Designing a minibinder for a bacterial PfkB carbohydrate kinase domain

How does a small protein take hold of a surface where greasy side chains, charges and bare backbone lie side by side? The nonpolar groups need covering, yet every polar group pulled out of water needs a new partner. That was the problem posed by a patch of strands, loops and helix on our target, a bacterial carbohydrate kinase PfkB domain-containing protein. All structures and outcomes here were computed rather than measured, with each effect judged by comparing how modelled interfaces scored.

The target sequence was: MPHYDMLILGAVSKDIIITPEDTEYSVGGAVVYASVALKHLEANLLAVTKLHPHDKQALEVFKRYGVPHLFRESPTTTSIRNTYHTADRDRRTCEALGMVAPFTLDDVPPDAAADVYYLGGLMKGEFPEDFVLAMTKRGKVAIDAQAFMRVNENGPMVFRDWDNKREVIAAVHYLKTDAAEAETLTGEQDRRKAIKILAHWGAKEVILTHHTEVLVCVEDDIHAAPFTAQNLSGRTGRGDTCFASYCYWRQNHTPAEACRFAAEVTSRKMEHPGPFTGKIEDVVGAIQHSGNRNSR

The starting design, a 78-residue minibinder, was: MKDLLLEIIKDPESKIFRIKQQVVIDYGYYHIAINRKKLEVKIADFGKVEIYPLTEDEVKELFKVAKEYLKEDYSKLQ

Here is the predicted structure of the unmutated complex.
């Protein structure tokens, strides 16, 4: 029976970016950014994705980076289109062109055990709440609030509060939000207060990302680490990279150490477009050097 | 290529919209972008994108025909 550091579930996405001058196509998804980062961080992982069999060429992203993966059939593939209507890119519509069928327990390898079951979701409906709750019986579950707050409203994707948040948050081990999500969930604008409210609702460890730093709350203690990227060209997949690397490192390190690790991985990822493909030795070396300078 | 694109534009399964210099078509699992400035069409089948050249006359006809089947037109600034 194989044992993994992380089992990463989530839909790949057919990403479409339309500007007034051109259209670009790529393969994205939280499962891609998380699994590629963890592969390069030397995690023992398995990615489980769903897509329509017609779209199997999207799996080449996993093969390109050497990510172990399984494919599950869906009648639809997730597709997200961002259309910038003007040259200044100030006006954007975000649409769901397709949504993967919801994950079920049948999608999960029955004989695989993992330290963390990472649910890398993109929009509401991908991971039904009863699926999340059932997965908590297998072990530690990590969820991103994005997958419960981004809603397809007949095409347009909109940001909404999460109606049944308290029950699900109380059951999971790791919860990740960004600052806007945390404010919407809690009604609290102060990030340090918001993260404590989320932790009080029952998630064992809460990760809150902001463009300047990551916060982690464990047992009412807040740990913080700044993002130090000089170049922000790699913003896509920032949250996925940060959250997955935290969950991975946390298994054998303190929350403070894992917070610093996640911030370093994420800072390096942000310097370039695409997923994190750096070396774990460079990450560890950088946080040891920073720790010698006594950054708290 | 033009004749195939005209057939797709007229297919009731197609969802067609316009943005500036592009006509964009959602057709089953294909996403198609006809660019009249670059004189090309991109045909995307998830994970694979093919680019075909078009003549100026071909794009003019494609845009003319597509106008009759648009779902959305974003050519005007808001």
């Amino acid at each position: 029976m194989p044992h993994y550091d992380m089992l990463i579930l989530g839909a790949v996405s057919k990403d479409i970016i339309i500007t007034p001058e051109d259209t670009e196509y790529s393969v994205g998804g939280a499962v891609v950014y998380a699994s590629v980062a963890l592969k390069h961080l030397e995690a023992n992982l398995l990615a489980v994705t769903k897509l329509h069999p017609h779209d199997k060429q999207a799996l080449e992203v996993f093969k390109r980076y050497g990510v172990p993966h399984l494919f599950r059939e869906s009648p639809t593939t997730t597709s997200i289109r961002n259309t910038y209507h003007t040259a200044d890119r100030d006006r954007r519509t975000c649409e769901a062109l397709g949504m993967v069928a919801p994950f079920t327990l049948d999608d999960v390898p029955p004989d695989a055990a993992a330290d963390v079951y990472y649910l890398g979701g993109l929009m509401k409906g991908e991971f039904p709440e009863d699926f999340v709750l059932a997965m908590t019986k297998r072990g530690k579950v990590a969820i991103d609030a994005q997958a419960f707050m981004r809603v397809n409203e007949n095409g347009p994707m909109v940001f909404r509060d999460w109606d049944n948040k308290r029950e699900v948050i109380a059951a999971v081990h790791y919860l990740k939000t960004d600052a806007a999500e945390a404010e919407t969930l809690t009604g609290e604008q102060d990030r340090r207060k918001a993260i404590k409210i989320l932790a009080h609702w029952g998630a064992k460890e809460v990760i809150l990302t902001h463009h300047t730093e990551v916060l982690v709350c464990v047992e009412d203690d807040i740990h913080a680490a700044p993002f130090t990227a000089q170049n922000l060209s790699g913003r896509t997949g920032r949250g996925d990279t940060c959250f997955a690397s935290y969950c991975y490192w946390r298994q054998n390190h303190t929350p403070a150490e894992a917070c610093r690790f996640a911030a370093e991985v994420t800072s390096r990822k942000m310097e370039h477009p695409g997923p994190f493909t750096g070396k774990i030795e460079d990450v560890v070396g950088a946080i040891q050097h920073s720790g010698n300078r006594n950054s708290r | 290529m033009k004749d195939l694109l005209l057939e797709i534009i007229k297919d009731p399964e197609s969802k067609i919209f316009r943005i500036k210099q592009q006509v964009v078509i959602d057709y089953g699992y294909y996403h198609i972008a006809i660019n009249r400035k670059k004189l090309e069409v991109k045909i995307a089948d998830f994970g694979k994108v093919e680019i075909y050249p078009l003549t100026e006359d071909e794009v003019k006809e494609l845009f003319k025909v597509a106008k009759e089947y648009l779902k959305e037109d974003y050519s005007k600034l808001q």

Each mutant was made from the working design, meaning the best so far, and compared with it. Substitutions were carried forward only when the mutant ranked higher.

The first mutant, His31Asp + Ala33Phe, ranked far lower. Both positions lay on the binder's third strand, where His31 had rested against target Ile16 and Tyr25, and Ala33 against target Thr23. The mutant could not be placed reliably on the target. A carboxylate beside nonpolar groups might have been costly, as might a ring in a methyl group's space, but the two effects could not be separated.

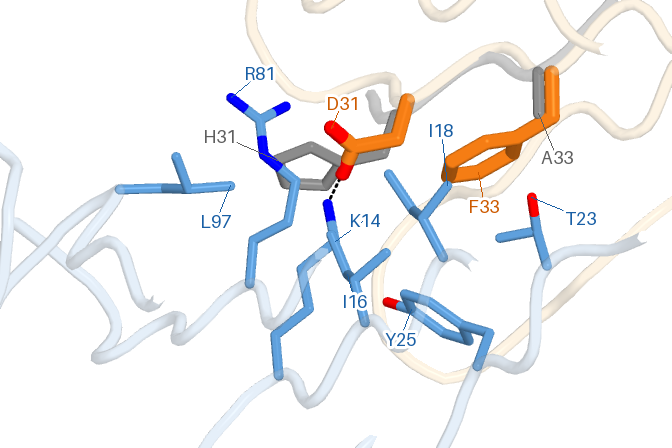
His31Asp + Ala33Phe near target Ile16, Thr23 and Tyr25, with old side chains in gray, new ones in orange and target residues in blue. These views use one predicted model apiece and draw its polar contacts as dashes; the text goes by what most predictions agree on, which may be fewer bonds.

His31Tyr + Phe46Trp was predicted to bind more weakly. The tyrosine kept histidine's contacts with target Ile16 and Tyr25. In a binder loop, Phe46 had touched target Ser13, Lys14, Val27, Asp55 and Ala58, whereas tryptophan lay along Lys14 to Ile16 and Tyr25 to Val27. Meanwhile, binder Asp26 lost its salt bridge to target Arg81, and binder Tyr29 let go of target His52. The larger rings may have fitted locally at the expense of contacts elsewhere.

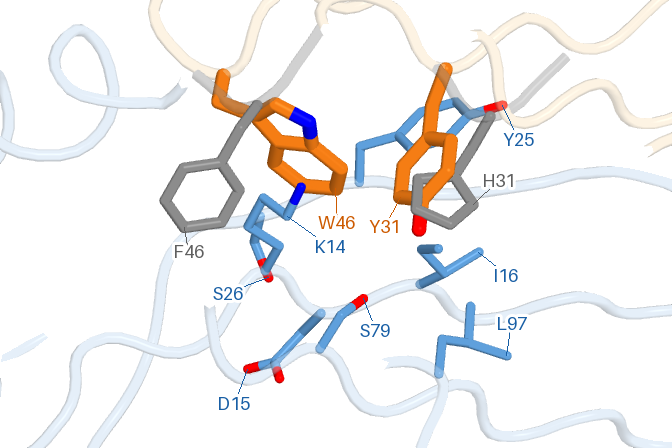
His31Tyr + Phe46Trp among target Lys14, Asp15, Ile16, Tyr25 and Ser26.

His31Leu + Val49Phe underperformed in silico. Leucine kept target Ile16 but gave up Tyr25. On the binder's fifth strand, Phe49 extended valine's contact with target Tyr25 to include Thr23 and Glu24. Binder Gln21 gained a backbone hydrogen bond to target Pro20, but binder Tyr29 parted from target His52 and His54. Apparently, the added contacts did not repay those lost.

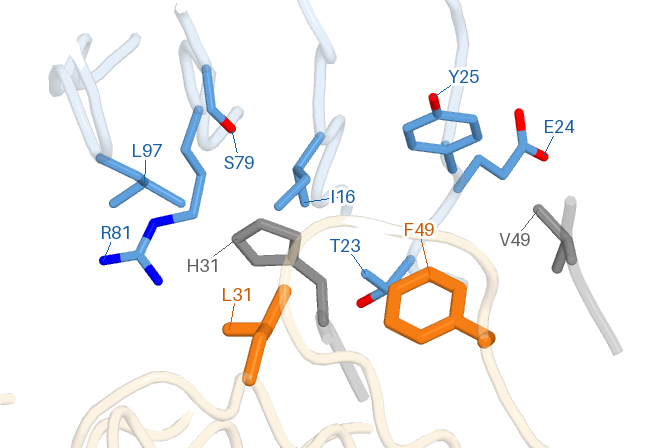
His31Leu + Val49Phe beside target Ile16, Thr23, Glu24 and Tyr25.

With Gln22Lys, predicted binding was far weaker. This glutamine, on the binder's second strand, had hydrogen-bonded to the backbone of target Thr19, Asp22 and Thr23, and to the Thr23 side chain. Lysine might look attractive beside an aspartate, yet no dependable complex emerged. An amide both donates and accepts hydrogen bonds, while lysine only donates and reaches farther, so it probably could not reproduce that network.

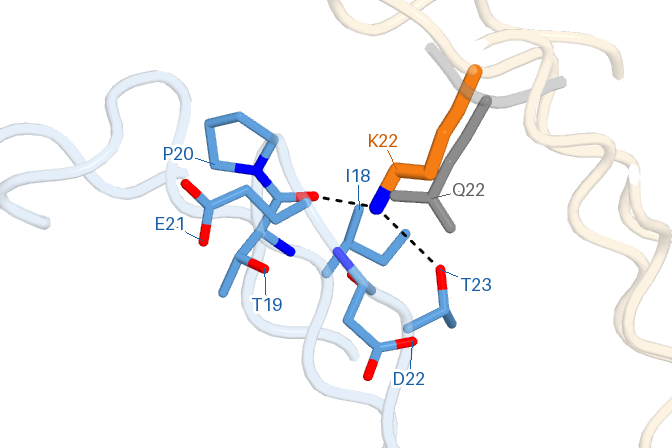
Gln22Lys and the target segment from Ile18 to Thr23.

Asn35Asp + Phe46Lys was far inferior by the score. Asn35, on the binder's third strand, had hydrogen-bonded to the backbone of target Glu21, and binder Phe46 had covered a patch including target Lys14 and Val27. The mutant's placement was too uncertain to read new contacts. Aspartate lacks asparagine's donor group, and lysine brought a positive charge toward target Lys14 in place of a ring; either could have hurt.

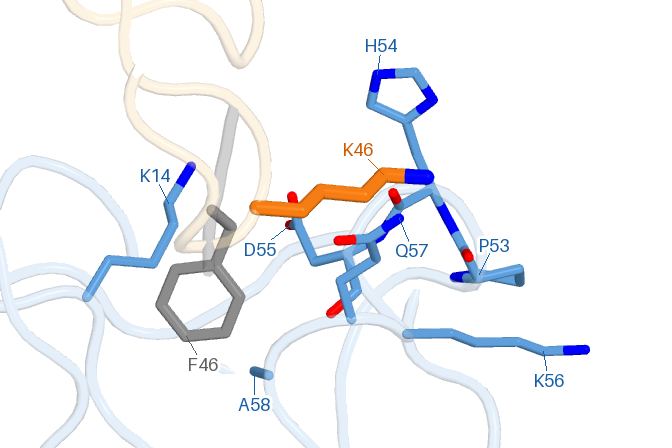
Phe46Lys, laid onto the earlier design's pose, near target Lys14, His54, Asp55 and Ala58.

Ile16Leu ranked higher and became the working design. This binder position lay on the first strand, and neither side chain made lasting contact with the target. The contacts did not explain the gain, although leucine may have suited the binder's own packing.

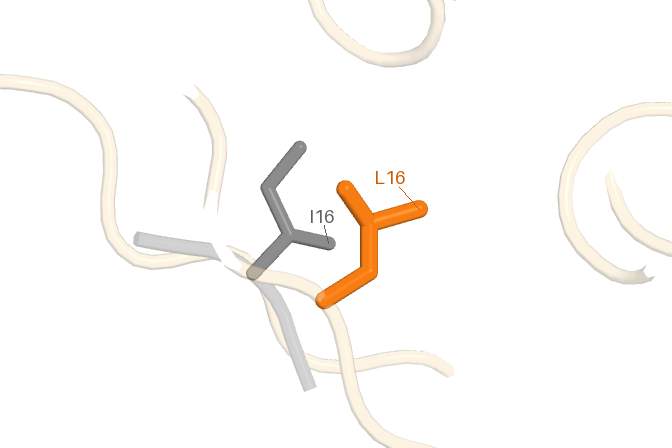
Ile16Leu in the binder, with no target residue close enough to be drawn.

Val24Thr left predicted binding about the same and was not kept. On the binder's second strand, valine had nestled against target Ile18, whereas threonine, similar in shape but more polar, only grazed Ile18 and Thr23. Binder Phe17 also lost target Ile18, while binder Ile19 gained target His85, so the changes may have cancelled out.

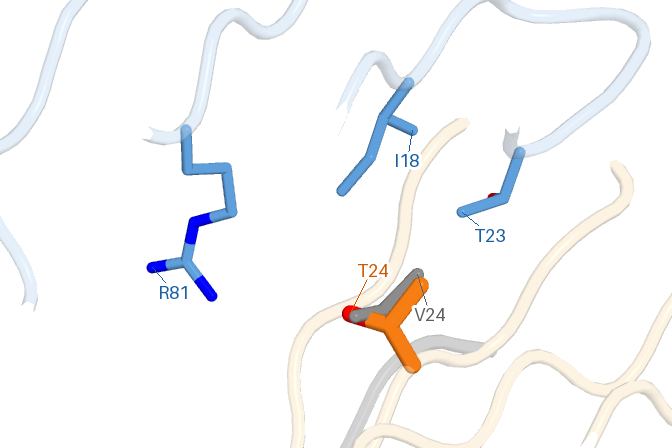
Val24Thr with target Ile18, Thr23 and Arg81.

His31Trp + Phe46Gln was predicted to bind far more weakly. In the working design, binder His31 lay against target Ile16 and Tyr25, with a backbone hydrogen bond to the latter, and binder Phe46 met target Lys14, His54 and Asp55. The mutant found no convincing arrangement on the target. Crowding by the indole and loss of the loop's aromatic surface were both plausible causes.

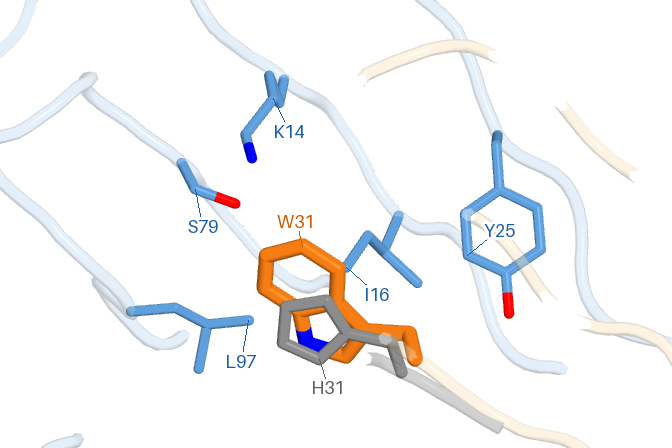
His31Trp beside target Lys14, Ile16 and Tyr25.

Phe17Val + Ala33Phe ranked far lower. Phe17, on the binder's first strand, had spanned target Ile18 and Arg81, and binder Ala33 had sat against target Thr23. No trustworthy model of the new contacts was obtained. Both mutants containing Ala33Phe had now fared this way, suggesting limited room there, but it was not tested alone, and valine's shorter reach could also have mattered.

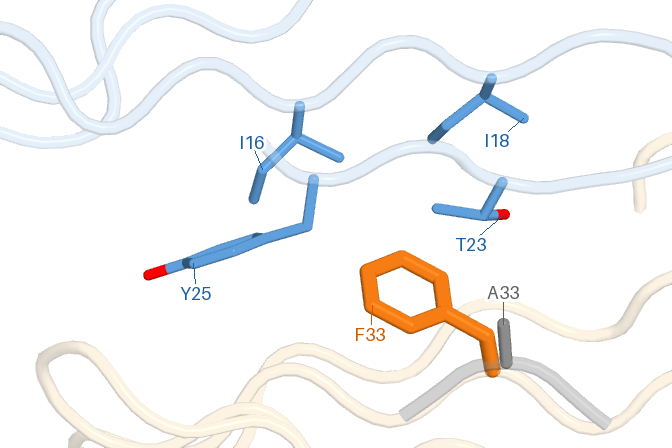
Ala33Phe among target Ile16, Ile18, Thr23 and Tyr25.

Arg36Glu + Gly47Pro outperformed the working design in silico by a wide margin, and both loop substitutions were carried forward. Binder position 36 had no persistent target contact before or after. Gly47 had none either, but proline settled against Gln57 and Ala58 in a target helix. Binder Ile19 gained target His85, binder Gln21 gained packing against target Glu21 and a hydrogen bond to its backbone, and binder Phe46 left target Asp55. Proline adds nonpolar surface and restricts the backbone, which may have steadied the loop, though the charge reversal could have contributed too.

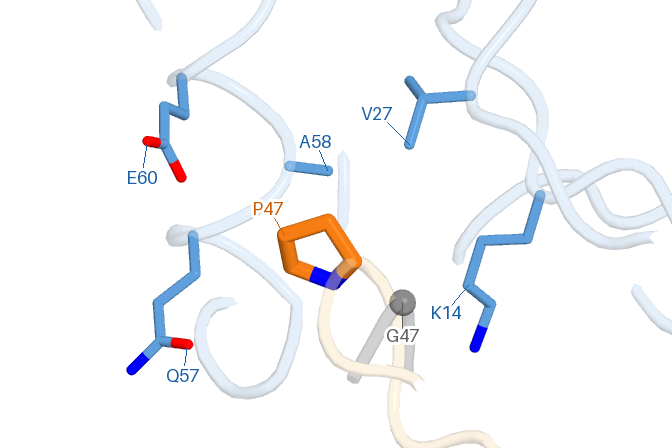
Gly47Pro near target Val27, Gln57 and Ala58.

Predicted binding was weaker with Pro47Ala. Alanine gave up the contacts with target Gln57 and Ala58 and merely brushed Val27. Its binder neighbor Phe46 shifted from target Asp15, Ile16 and Tyr25 toward Val27, Asp55 and Ala58. Because binder Glu36 stayed in place, this mutant isolated a contribution from proline, probably through both its own packing and its positioning of the adjacent ring.

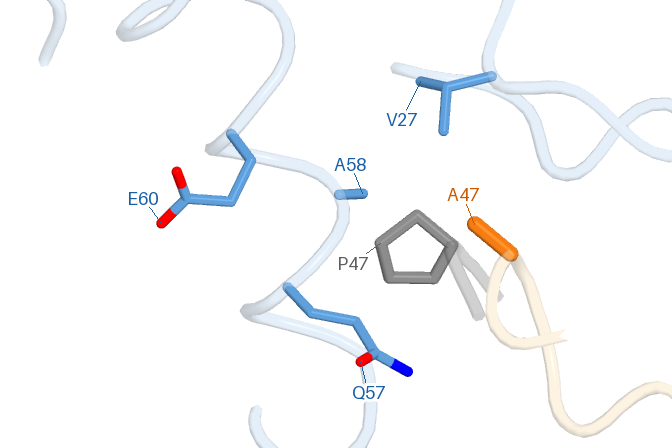
Pro47Ala with target Val27, Gln57, Ala58 and Glu60.

Tyr29Asn was inferior by the score. From a binder loop, tyrosine had leaned on target His54, which the shorter asparagine hardly reached. Binder Pro47 also lost target Ala58. Binder Asp45 moved away from the like charge of target Asp55, but any relief seemed too small to offset the lost packing.

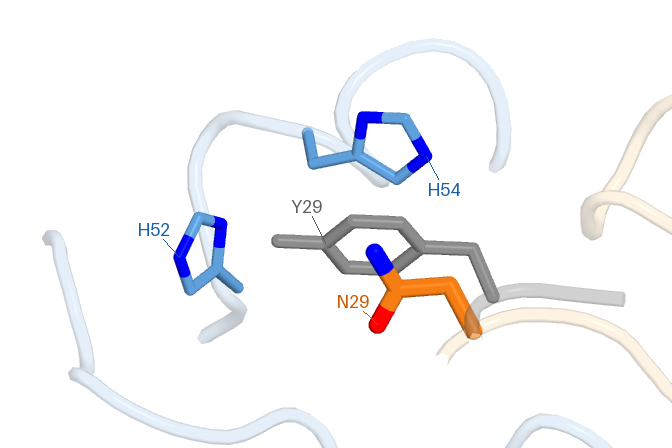
Tyr29Asn beside target His52 and His54.

Phe17Tyr + Tyr29Asn underperformed heavily in silico. Binder Asn29 did contact target His54 this time, but Tyr17 held only target Arg81, losing Ile18. Binder Ile19 moved from target His85 to Thr83, and binder Asp45 lost its hydrogen bond to target His54. Since the drop exceeded that for Tyr29Asn alone, the added hydroxyl appeared harmful in this setting, perhaps because it drew the ring off a nonpolar partner.

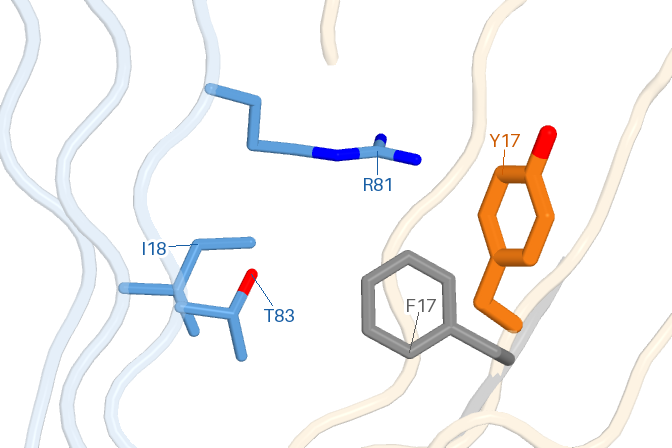
Phe17Tyr with target Ile18, Arg81 and Thr83.

Asp26Glu + Lys71Gln was predicted to bind more tightly, and both substitutions were kept. On the binder's second strand, glutamate preserved the salt bridge to target Arg81 and, being a methylene longer, also reached target Leu97. Binder His31 gained a hydrogen bond to that arginine and binder Tyr29 picked up target His52, although binder Gln21 released target Glu21. Position 71, in a binder loop, made no regular target contact in either form. Glutamate was therefore the likelier contributor, but no mutant isolated it.

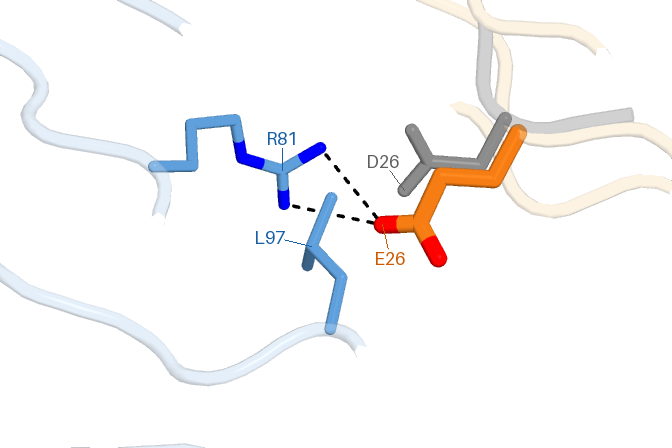
Asp26Glu beside target Arg81 and Leu97.

Leu77Glu ranked about level with the working design and was set aside. Leucine, in a loop near the binder's C-terminus, had only skimmed target Arg91, and glutamate formed no lasting contact. An opposite charge nearby was evidently not enough to secure a salt bridge.

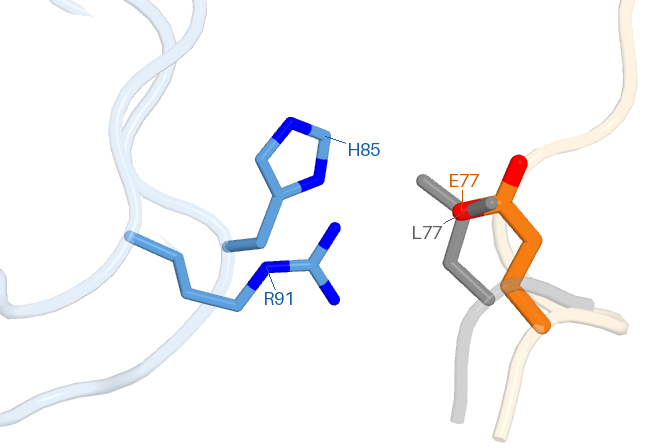
Leu77Glu near target His85 and Arg91.

The best design overall thus carried Ile16Leu + Asp26Glu + Arg36Glu + Gly47Pro + Lys71Gln. It ranked far higher than the start, and its interface was modelled with confidence.

Its sequence was: MKDLLLEIIKDPESKLFRIKQQVVIEYGYYHIAINEKKLEVKIADFPKVEIYPLTEDEVKELFKVAKEYLQEDYSKLQ

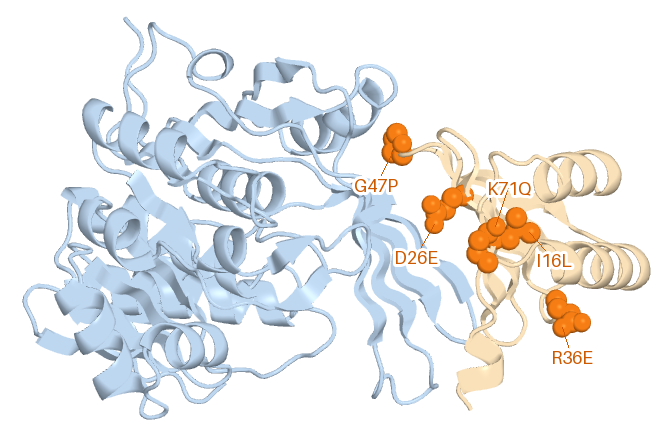
The whole final complex, with the target in pale blue, the binder in pale orange and side chains that differ from the start as orange spheres.

So what did this target want from a binder? The predictions favored nonpolar cover for target Ile18, supplied by binder Phe17, Ile19 and Val24, with threonine tolerated at 24. They favored an amide at binder position 22 to meet the target's backbone, and an acid at 26, glutamate in the best design, facing target Arg81. Binder His31 combined packing on target Ile16 and Tyr25 with hydrogen bonding. In the binder's loops, the preferred set was aromatic Tyr29 against target His52 and His54, Phe46 across the target's strands, and rigid Pro47 against its helix. Binder Lys38 and Lys42 formed salt bridges with target Asp22, though neither was varied.

The predictions argued most directly against lysine at binder position 22, asparagine at 29 and alanine at 47. From paired substitutions, and so less certainly, they also discouraged replacing binder Phe17, His31, Asn35 or Phe46, or adding bulk at 33 or 49. Overall, they favored preserving the hydrogen bonds to the target's backbone and the existing aromatic contacts, while adding modest packing around them.